Designing a minibinder for a YqcC-like domain

The target is a YqcC-like domain-containing protein from Gammaproteobacteria.

Target sequence: MSTKHQQLPLLLNALTTALRASNLWQIEQPSTSALASRQPFCIDTLSFAQWLQFIFIEKMQEMLKKNLALPTQISLCPMAEEAFKEKGNTAAELINVIADIDELLSGKREQHLYVR

Starting binder sequence: MEERVLRVIREFARENPELVEFARKYFRKYPDGERVLKSFLKLLIGGFEYGFPSREYYEKLKELFRRNGVEFDVELIVKAFKEVLEE

The predicted pose of the binder on its target:
């Protein structure tokens, strides 16, 4: 089992925690049609936080369970920084966790805000 | 090789105008638009295989590259998409 497969579960747990701490975790699931959007990131039906919670985390966990190759062309942090800019420092840990995920999977960290 | 990639991306864009429209809105929406657009395109192209935005677009794009004998290179594709979106 690779370093990515060992570390990603920890980062997905941290992502869940950070989404909750930023008040971005929601109890109600979006509609089936919203989750089935054909647009990139369900950009027409979901917020970026909803996409992280209901699409990204779920898919990454599925790939881990099936021991599949993980994505290597990923850069979430720039979109997250823009999407969560109005949260200010409340989202600092969330941004850092997302940057950690980018770095783990792609080897690159494109982070401008709240750099540790 | 950059010219060949650009030609394939123009063909893809003509066949998927709704994707181009969303990408342009996404780019214009943000003050740091080029950085956000690059992030968006990397996920669009590099993440499609794993079912992130839409697998349909990834399969269309891969087939176009295969049929035209052009290597599937994510960084060049991102650069080509940026040029098409600015046209």
């Amino acid at each position: 089992m690779s370093t990515k497969h060992q570390q990603l579960p920890l980062l997905l747990n941290a992502l869940t925690t950070a989404l909750r701490a930023s008040n971005l975790w929601q109890i109600e699931q979006p509609s089936t049609s919203a989750l089935a959007s054909r647009q990139p990131f369900c950009i027409d039906t979901l917020s970026f936080a909803q996409w992280l919670q209901f699409i990204f985390i779920e898919k990454m966990q599925e790939m881990l369970k099936k021991n599949l190759a993980l994505p290597t062309q990923i850069s979430l942090c720039p979109m997250a920084e823009e999407a969560f800019k109005e949260k200010g420092n409340t989202a600092a840990e969330l941004i850092n966790v997302i940057a950690d995920i980018d770095e783990l999977l792609s080897g690159k960290r494109e982070q401008h805000l709240y750099v540790r | 090789m950059e010219e060949r990639v650009l030609r394939v991306i123009r063909e893809f864009a003509r066949e998927n105008p709704e994707l181009v429209e969303f990408a342009r809105k996404y780019f214009r929406k943000y003050p740091d638009g080029e950085r956000v657009l690059k992030s968006f395109l990397k996920l669009l192209i590099g993440g499609f295989e794993y079912g992130f935005p839409s697998r349909e677009y990834y399969e269309k794009l891969k087939e176009l590259f295969r049929r035209n004998g052009v290597e599937f290179d994510v960084e060049l594709i991102v650069k080509a998409f940026k040029e098409v979106l600015e046209e």

All structures and binding outcomes here are computed predictions, not measurements.

The starting binder has no reliable pose, so its L43, in helix 3, has no assignable contacts. What does L to Q at position 43 do? The modelled interface improves greatly, making this the running best. Q43 rests against target I74 and S75 and hydrogen-bonds to the S75 backbone. Leucine's side chain cannot form that bond, which may help settle this design in place.

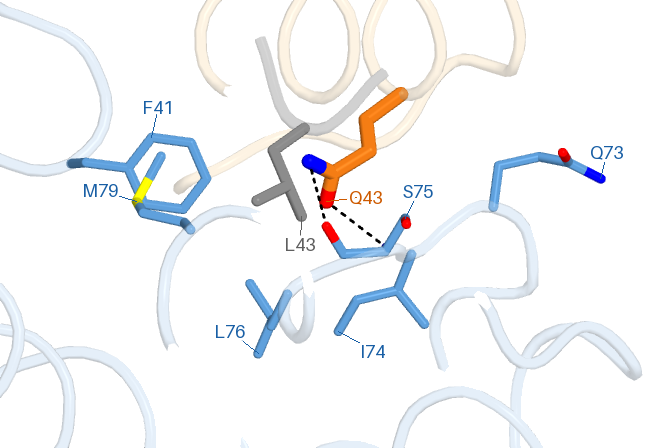
L to Q at position 43 near target I74 and S75, with the old side chain gray, the new one orange and target residues blue. Dashes in these pictures mark polar contacts in a single prediction; the discussion ignores those that don't recur across predictions.

Binder K29, in helix 2, bonds to the backbone of target I43 and L46; in helix 3, V36 touches target M79 and E82, and Q43 bonds to target S75. What follows from K to L at position 29, V to W at position 36 and Q to S at position 43? This design is expected to be a stronger binder and becomes the running best. The pose shifts: L29 has no lasting contact, W36 keeps valine's partners, and S43 retains the bond while touching target F41. Binder S39 gains a bond to the target M79 backbone. No replacement can be credited alone.

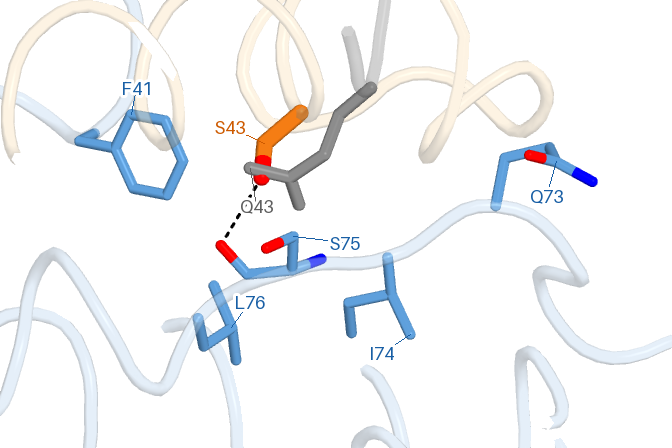
Q to S at position 43, beside target F41 and S75.

With binder W36 lying against target M79 and E82, how does W to L at position 36 fare? The modelled interface deteriorates, so W36 stays. Leucine touches target P78 and E82 but misses M79, and the preceding binder loop loses contacts. The broad tryptophan ring probably covers this target helix better.

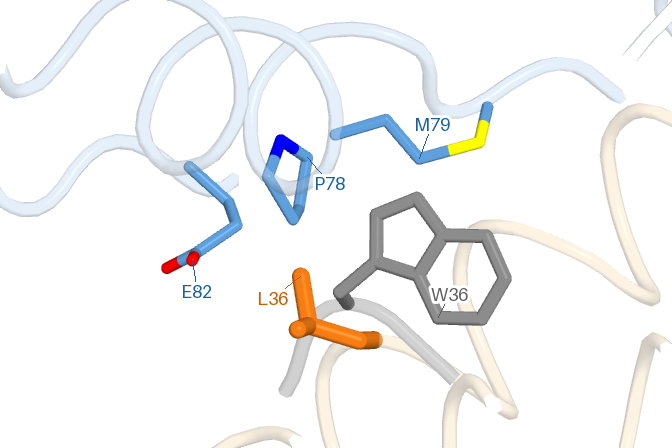
W to L at position 36, with target P78, M79 and E82.

Binder loop residue Y30 touches target E82 and A83, W36 meets target M79 and E82, and E56, in helix 4, grazes target R38. What about Y to K at position 30, W to L at position 36 and E to P at position 56? A weaker binder is expected, although K30 forms a salt bridge with target E82 and P56 contacts target R38. L36 again misses target M79, which could be explanation enough.

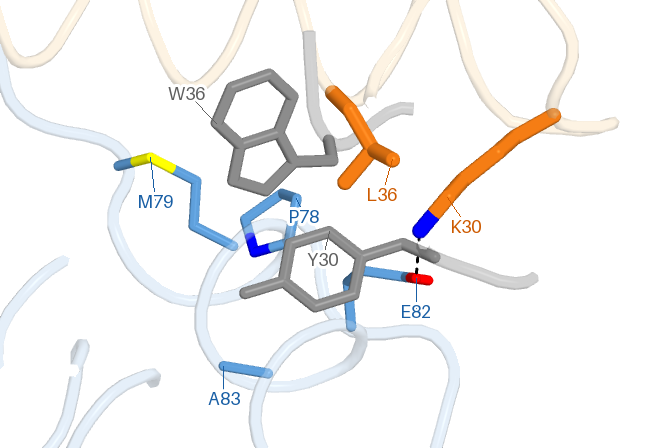
W to L at position 36 and Y to K at position 30, near target M79, E82 and A83.

In helix 3, binder R35 pairs with target E81, bonds to target H112 and the E110 backbone, and touches target P78. Binder S39 bonds to the backbone of target S75 and M79, while P53, in helix 4, meets target P40 and F41. What comes of R to I at position 35, S to I at position 39 and P to A at position 53? The modelled interface deteriorates sharply, leaving no reliable pose. Lost polar bonds are a plausible cause, though the replacements are not separated here.

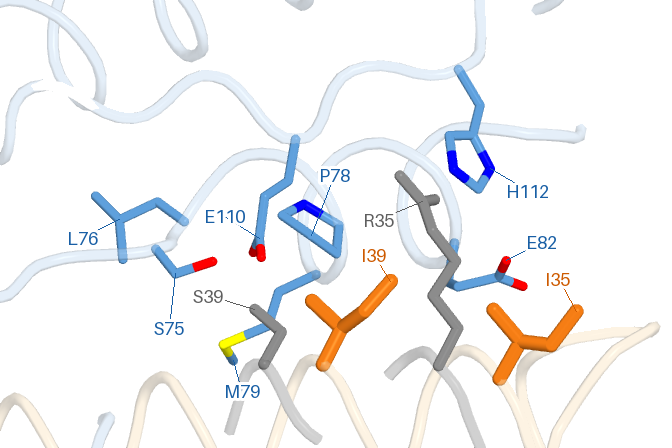
S to I at position 39 and R to I at position 35, overlaid on the earlier pose near target S75, M79 and H112.

What does R to I at position 35 do alone, given arginine's links to target E81, E110 and H112? A much weaker binder is expected, again without a dependable pose. This replacement suffices, probably because isoleucine lacks arginine's reach, charge and hydrogen-bond donors.

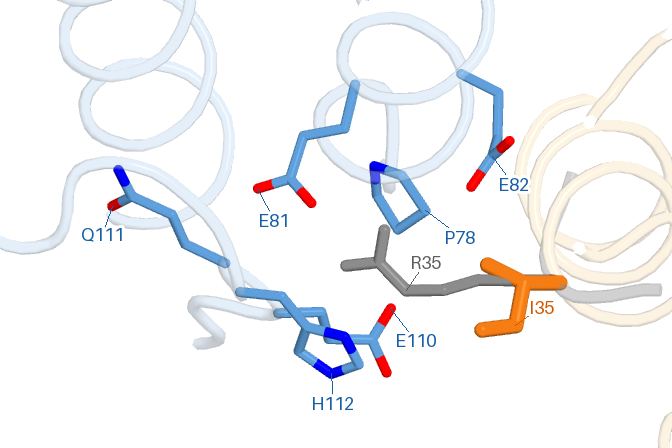
R to I at position 35, overlaid on the earlier pose near target E81, E110 and H112.

Binder Y57, in helix 4, bonds to target Q39 and lies against Q39 and P40. How does Y to R at position 57 compare? The modelled interface deteriorates. Arginine only brushes target R38 and P40, and binder P53 loses target P40 and F41. Tyrosine's ring and hydroxyl appear to suit this loop better than a flexible, charged chain.

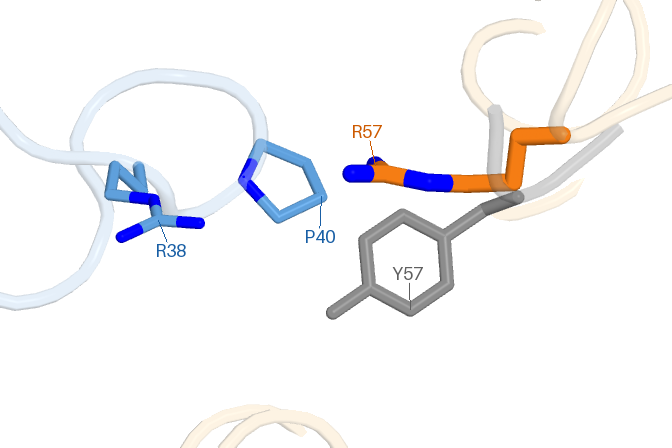
Y to R at position 57 near target R38 and P40, with the old binder overlaid on the new pose.

Along helix 3, binder W36 covers target M79 and E82, S43 bonds to target S75, and Y50 touches target M63, A69 and P71. What happens with W to A at position 36, S to L at position 43 and Y to F at position 50? The design is expected to be a far weaker binder and has no trustworthy pose. Losing the tryptophan ring or the serine hydroxyl may be responsible, but the three effects cannot be separated.

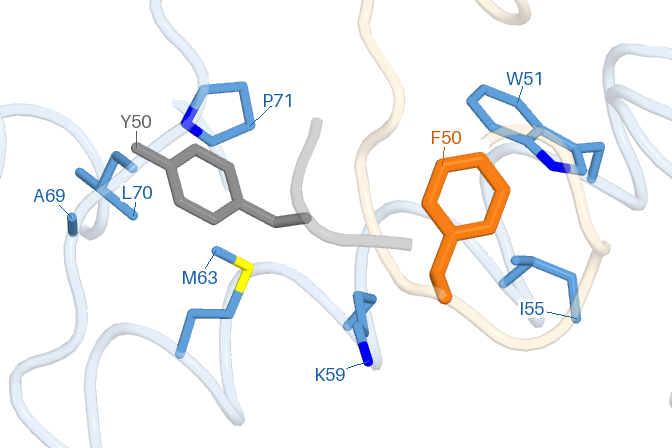
Y to F at position 50, overlaid on the earlier pose near target M63, A69 and P71.

In helix 2, binder F22 touches target I43 and D44. What is the effect of F to M at position 22? The modelled interface is essentially unchanged, and the running best keeps F22. Methionine reaches the same partners, suggesting that a ring is unnecessary here.

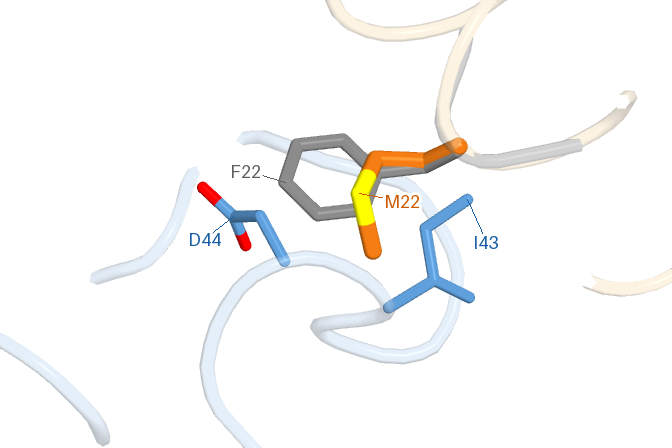
F to M at position 22, beside target I43 and D44.

Binder Y30 meets target E82 and A83, S43 bonds to target S75, and G46, in helix 3, skims target Q73. Where do Y to K at position 30, S to L at position 43 and G to A at position 46 lead? The modelled interface deteriorates severely. K30 and A46 find no consistent partner. L43 reaches target F41, W51, I74 and L76, but this packing apparently cannot offset the missing backbone bond and the binder loop's lost contacts.

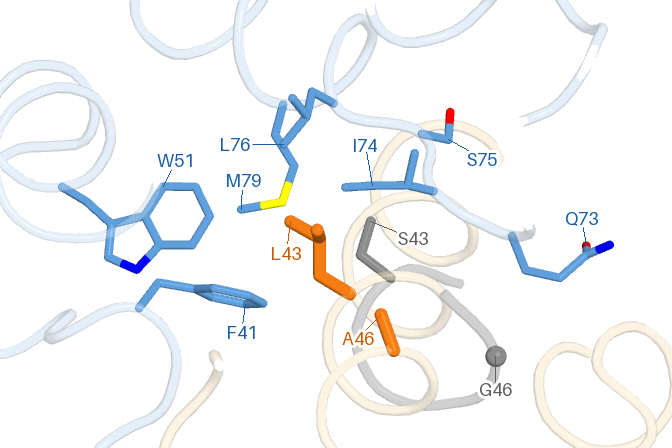
S to L at position 43 and G to A at position 46, near target F41, W51, I74 and L76.

Binder F22 lies against target I43 and D44, G46 hardly reaches target Q73, and Y50 meets target M63, A69 and P71. What results from F to N at position 22, G to M at position 46 and Y to M at position 50? A much stronger binder is expected, and all three enter the running best. N22 adds a hydrogen bond to target Q39. M46 nestles among target F41, W51, I74 and L76, while M50 contacts target F56, K59, M60, M63 and P71. Flexible, nonpolar methionines plausibly fit this largely hydrophobic surface well, though no replacement's share is isolated.

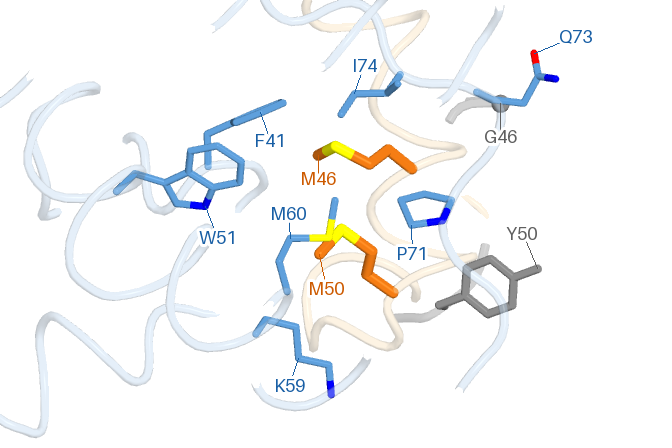
Y to M at position 50 and G to M at position 46, with target F41, W51, M60 and I74.

Binder R35 forms its salt bridge with target E81, W36 covers target M79 and E82, and M50 sits against the target helix bearing F56 and M60. How do R to Y at position 35, W to H at position 36 and M to Q at position 50 fare? The modelled interface deteriorates greatly. Y35 hydrogen-bonds to target E81 but cannot pair charges, H36 loses target M79, and Q50 retains only target M63 and P71. Both the lost charge and the reduced nonpolar packing may contribute.

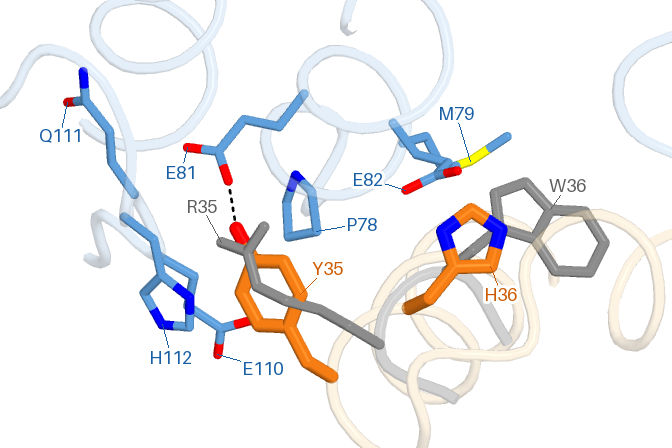
R to Y at position 35 and W to H at position 36, near target M79, E81 and E82.

Binder L19, in helix 2, touches target P40; F40, in helix 3, contacts target P40, F41, I43 and M79; and M50 occupies the patch around target M60. What about L to E at position 19, F to I at position 40 and M to N at position 50? The prediction is a far weaker binder with no settled pose. Making two hydrophobic contacts polar while shrinking a third probably removes too much packing.

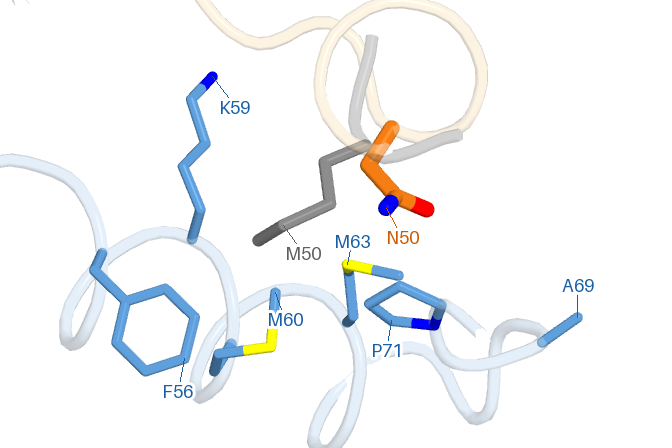
M to N at position 50, with target F56, M60 and M63.

Binder S39 and S43 both bond to the target S75 backbone, S39 also bonds to target M79, and E56 now pairs with target R38. What do S to M at position 39, S to Q at position 43 and E to D at position 56 bring? The modelled interface deteriorates. D56 keeps the salt bridge, and M39 and Q43 both touch target F41, but the serines' backbone bonds vanish, which is a likely cost.

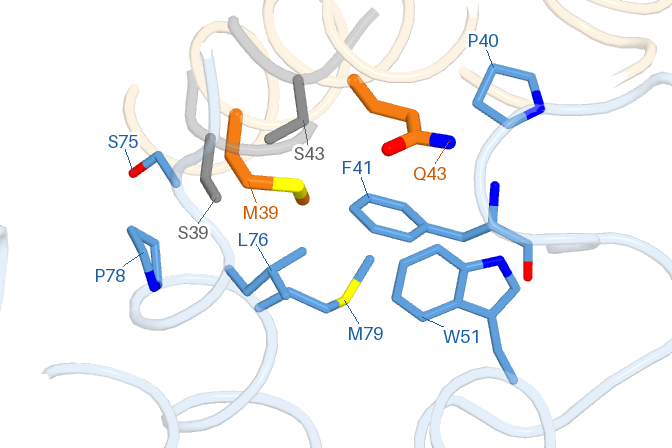
S to M at position 39 and S to Q at position 43, near target F41, S75 and M79.

Given that binder M50 contacts target F56, K59, M60, M63 and P71, what does M to L at position 50 do? It is expected to give a weaker binder. Leucine keeps only target M63. Hydrophobicity alone seems insufficient, and methionine's longer, unbranched chain probably reaches further into the patch.

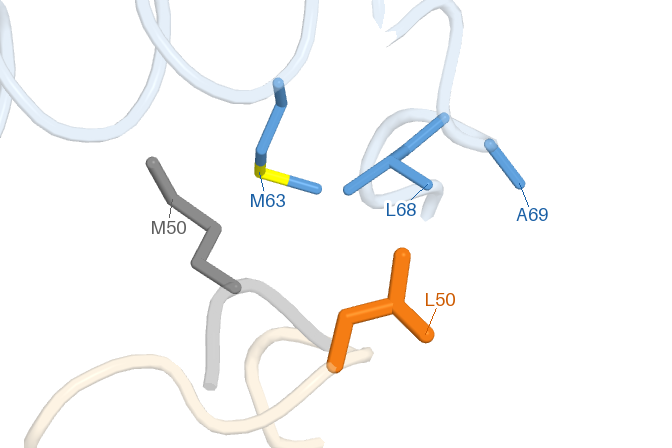
M to L at position 50 near target M63, L68 and A69, with the old binder overlaid on the new pose.

In helix 4, binder S54 touches target Q39 and P40 and shares a backbone-to-backbone hydrogen bond with target R38. How does S to T at position 54 compare? The modelled interface improves, and T54 joins the running best. Threonine keeps the packing without the bond, while binder E18 gains target Q39, W36 gains target I43, and a few other contacts lapse. The extra methyl may adjust the fit, but the contacts do not clearly explain the gain.

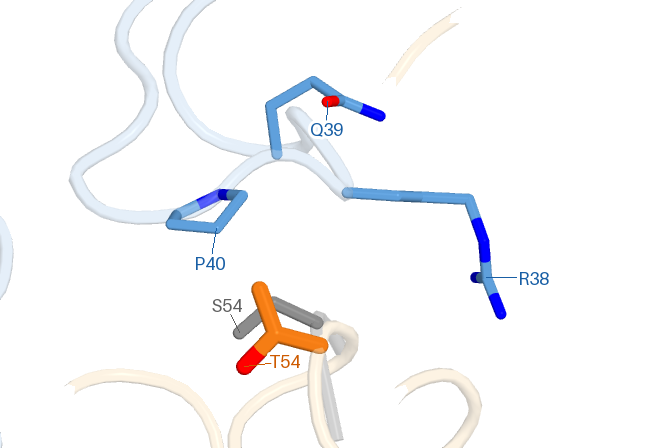
S to T at position 54, beside target R38, Q39 and P40.

Binder Y57 still hydrogen-bonds to target Q39. What follows from Y to H at position 57? A much weaker binder is expected. Histidine merely grazes target R38, Q39 and P40, and binder N22 also loses its bond to target Q39. As with arginine, the likely problem is the absence of tyrosine's well-placed hydroxyl.

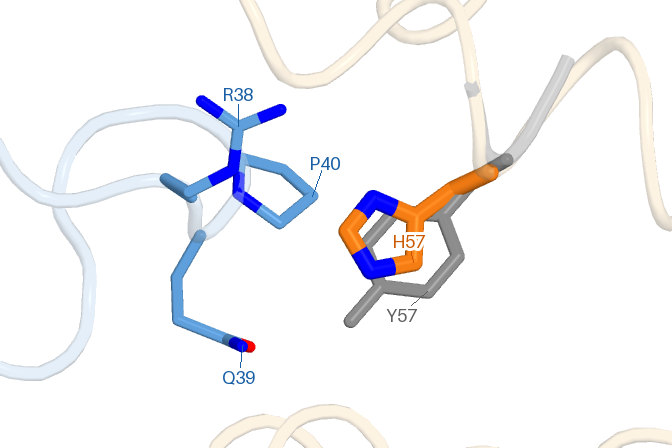
Y to H at position 57, beside target R38, Q39 and P40.

In the running best, binder S43 touches target F41 but no longer bonds to target S75. What is the effect of S to F at position 43? The modelled interface holds about level, so S43 stays. The ring contacts target P40, F41 and W51, while binder F40 loses target F41. With no hydrogen bond left to forfeit, the position may simply trade one packing contact for another.

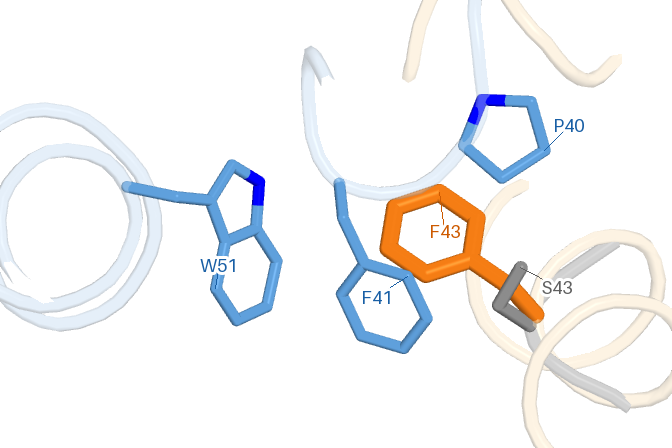
S to F at position 43, with target P40, F41 and W51.

Binder Y30 rests on target E82, L44 in helix 3 brushes target P40, and M50 fills the patch around target M60. What comes of Y to H at position 30, L to D at position 44 and M to L at position 50? The modelled interface deteriorates sharply, and no reliable pose remains. L50 is already unfavorable alone, and a charged aspartate near a nonpolar contact may add to the damage.

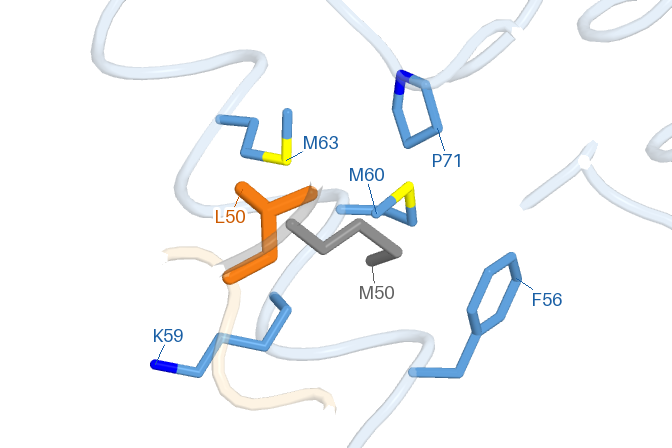
M to L at position 50, with target F56, M60, M63 and P71.

The overall best is the design that introduces T54, which also carries N22, L29, W36, S43, M46 and M50. It has a confidently modelled interface and is expected to be a far stronger binder than the starting design.

Final binder sequence: MEERVLRVIREFARENPELVENARKYFRLYPDGERWLKSFLKSLIMGFEMGFPTREYYEKLKELFRRNGVEFDVELIVKAFKEVLEE

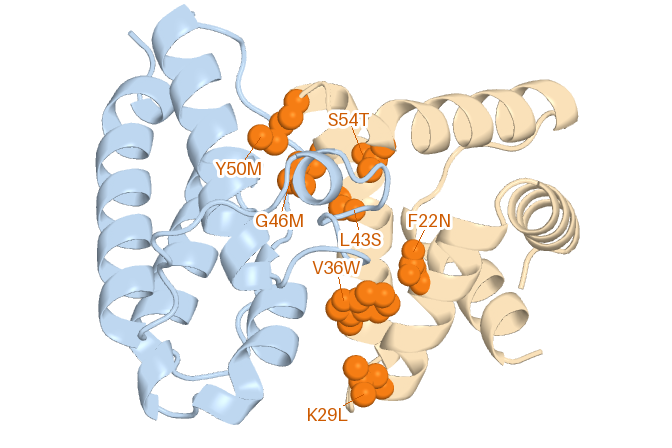
The final complex, with the target pale blue, the binder pale orange and side chains that differ from the start as orange spheres.

The predictions favor a binder whose helix 3 combines polar anchors with nonpolar packing. That means arginine at position 35 for target E81 and the E110 backbone, tryptophan at 36 over target M79, and an unbranched methionine at 50 against target F56, M60 and M63. Evidence from combined replacements also supports a small hydrogen-bond donor at 39, phenylalanine at 40 and a long nonpolar chain at 46 reaching target W51, I74 and L76. In helix 4, threonine at 54 and tyrosine at 57 suit the target loop around Q39 and P40. Binder position 22 is more permissive, as is 43 in the final setting, although every design with leucine there fares poorly. The predictions disfavor removing the charge at 35, shrinking 36, putting leucine or a polar amide at 50, and replacing the tyrosine at 57.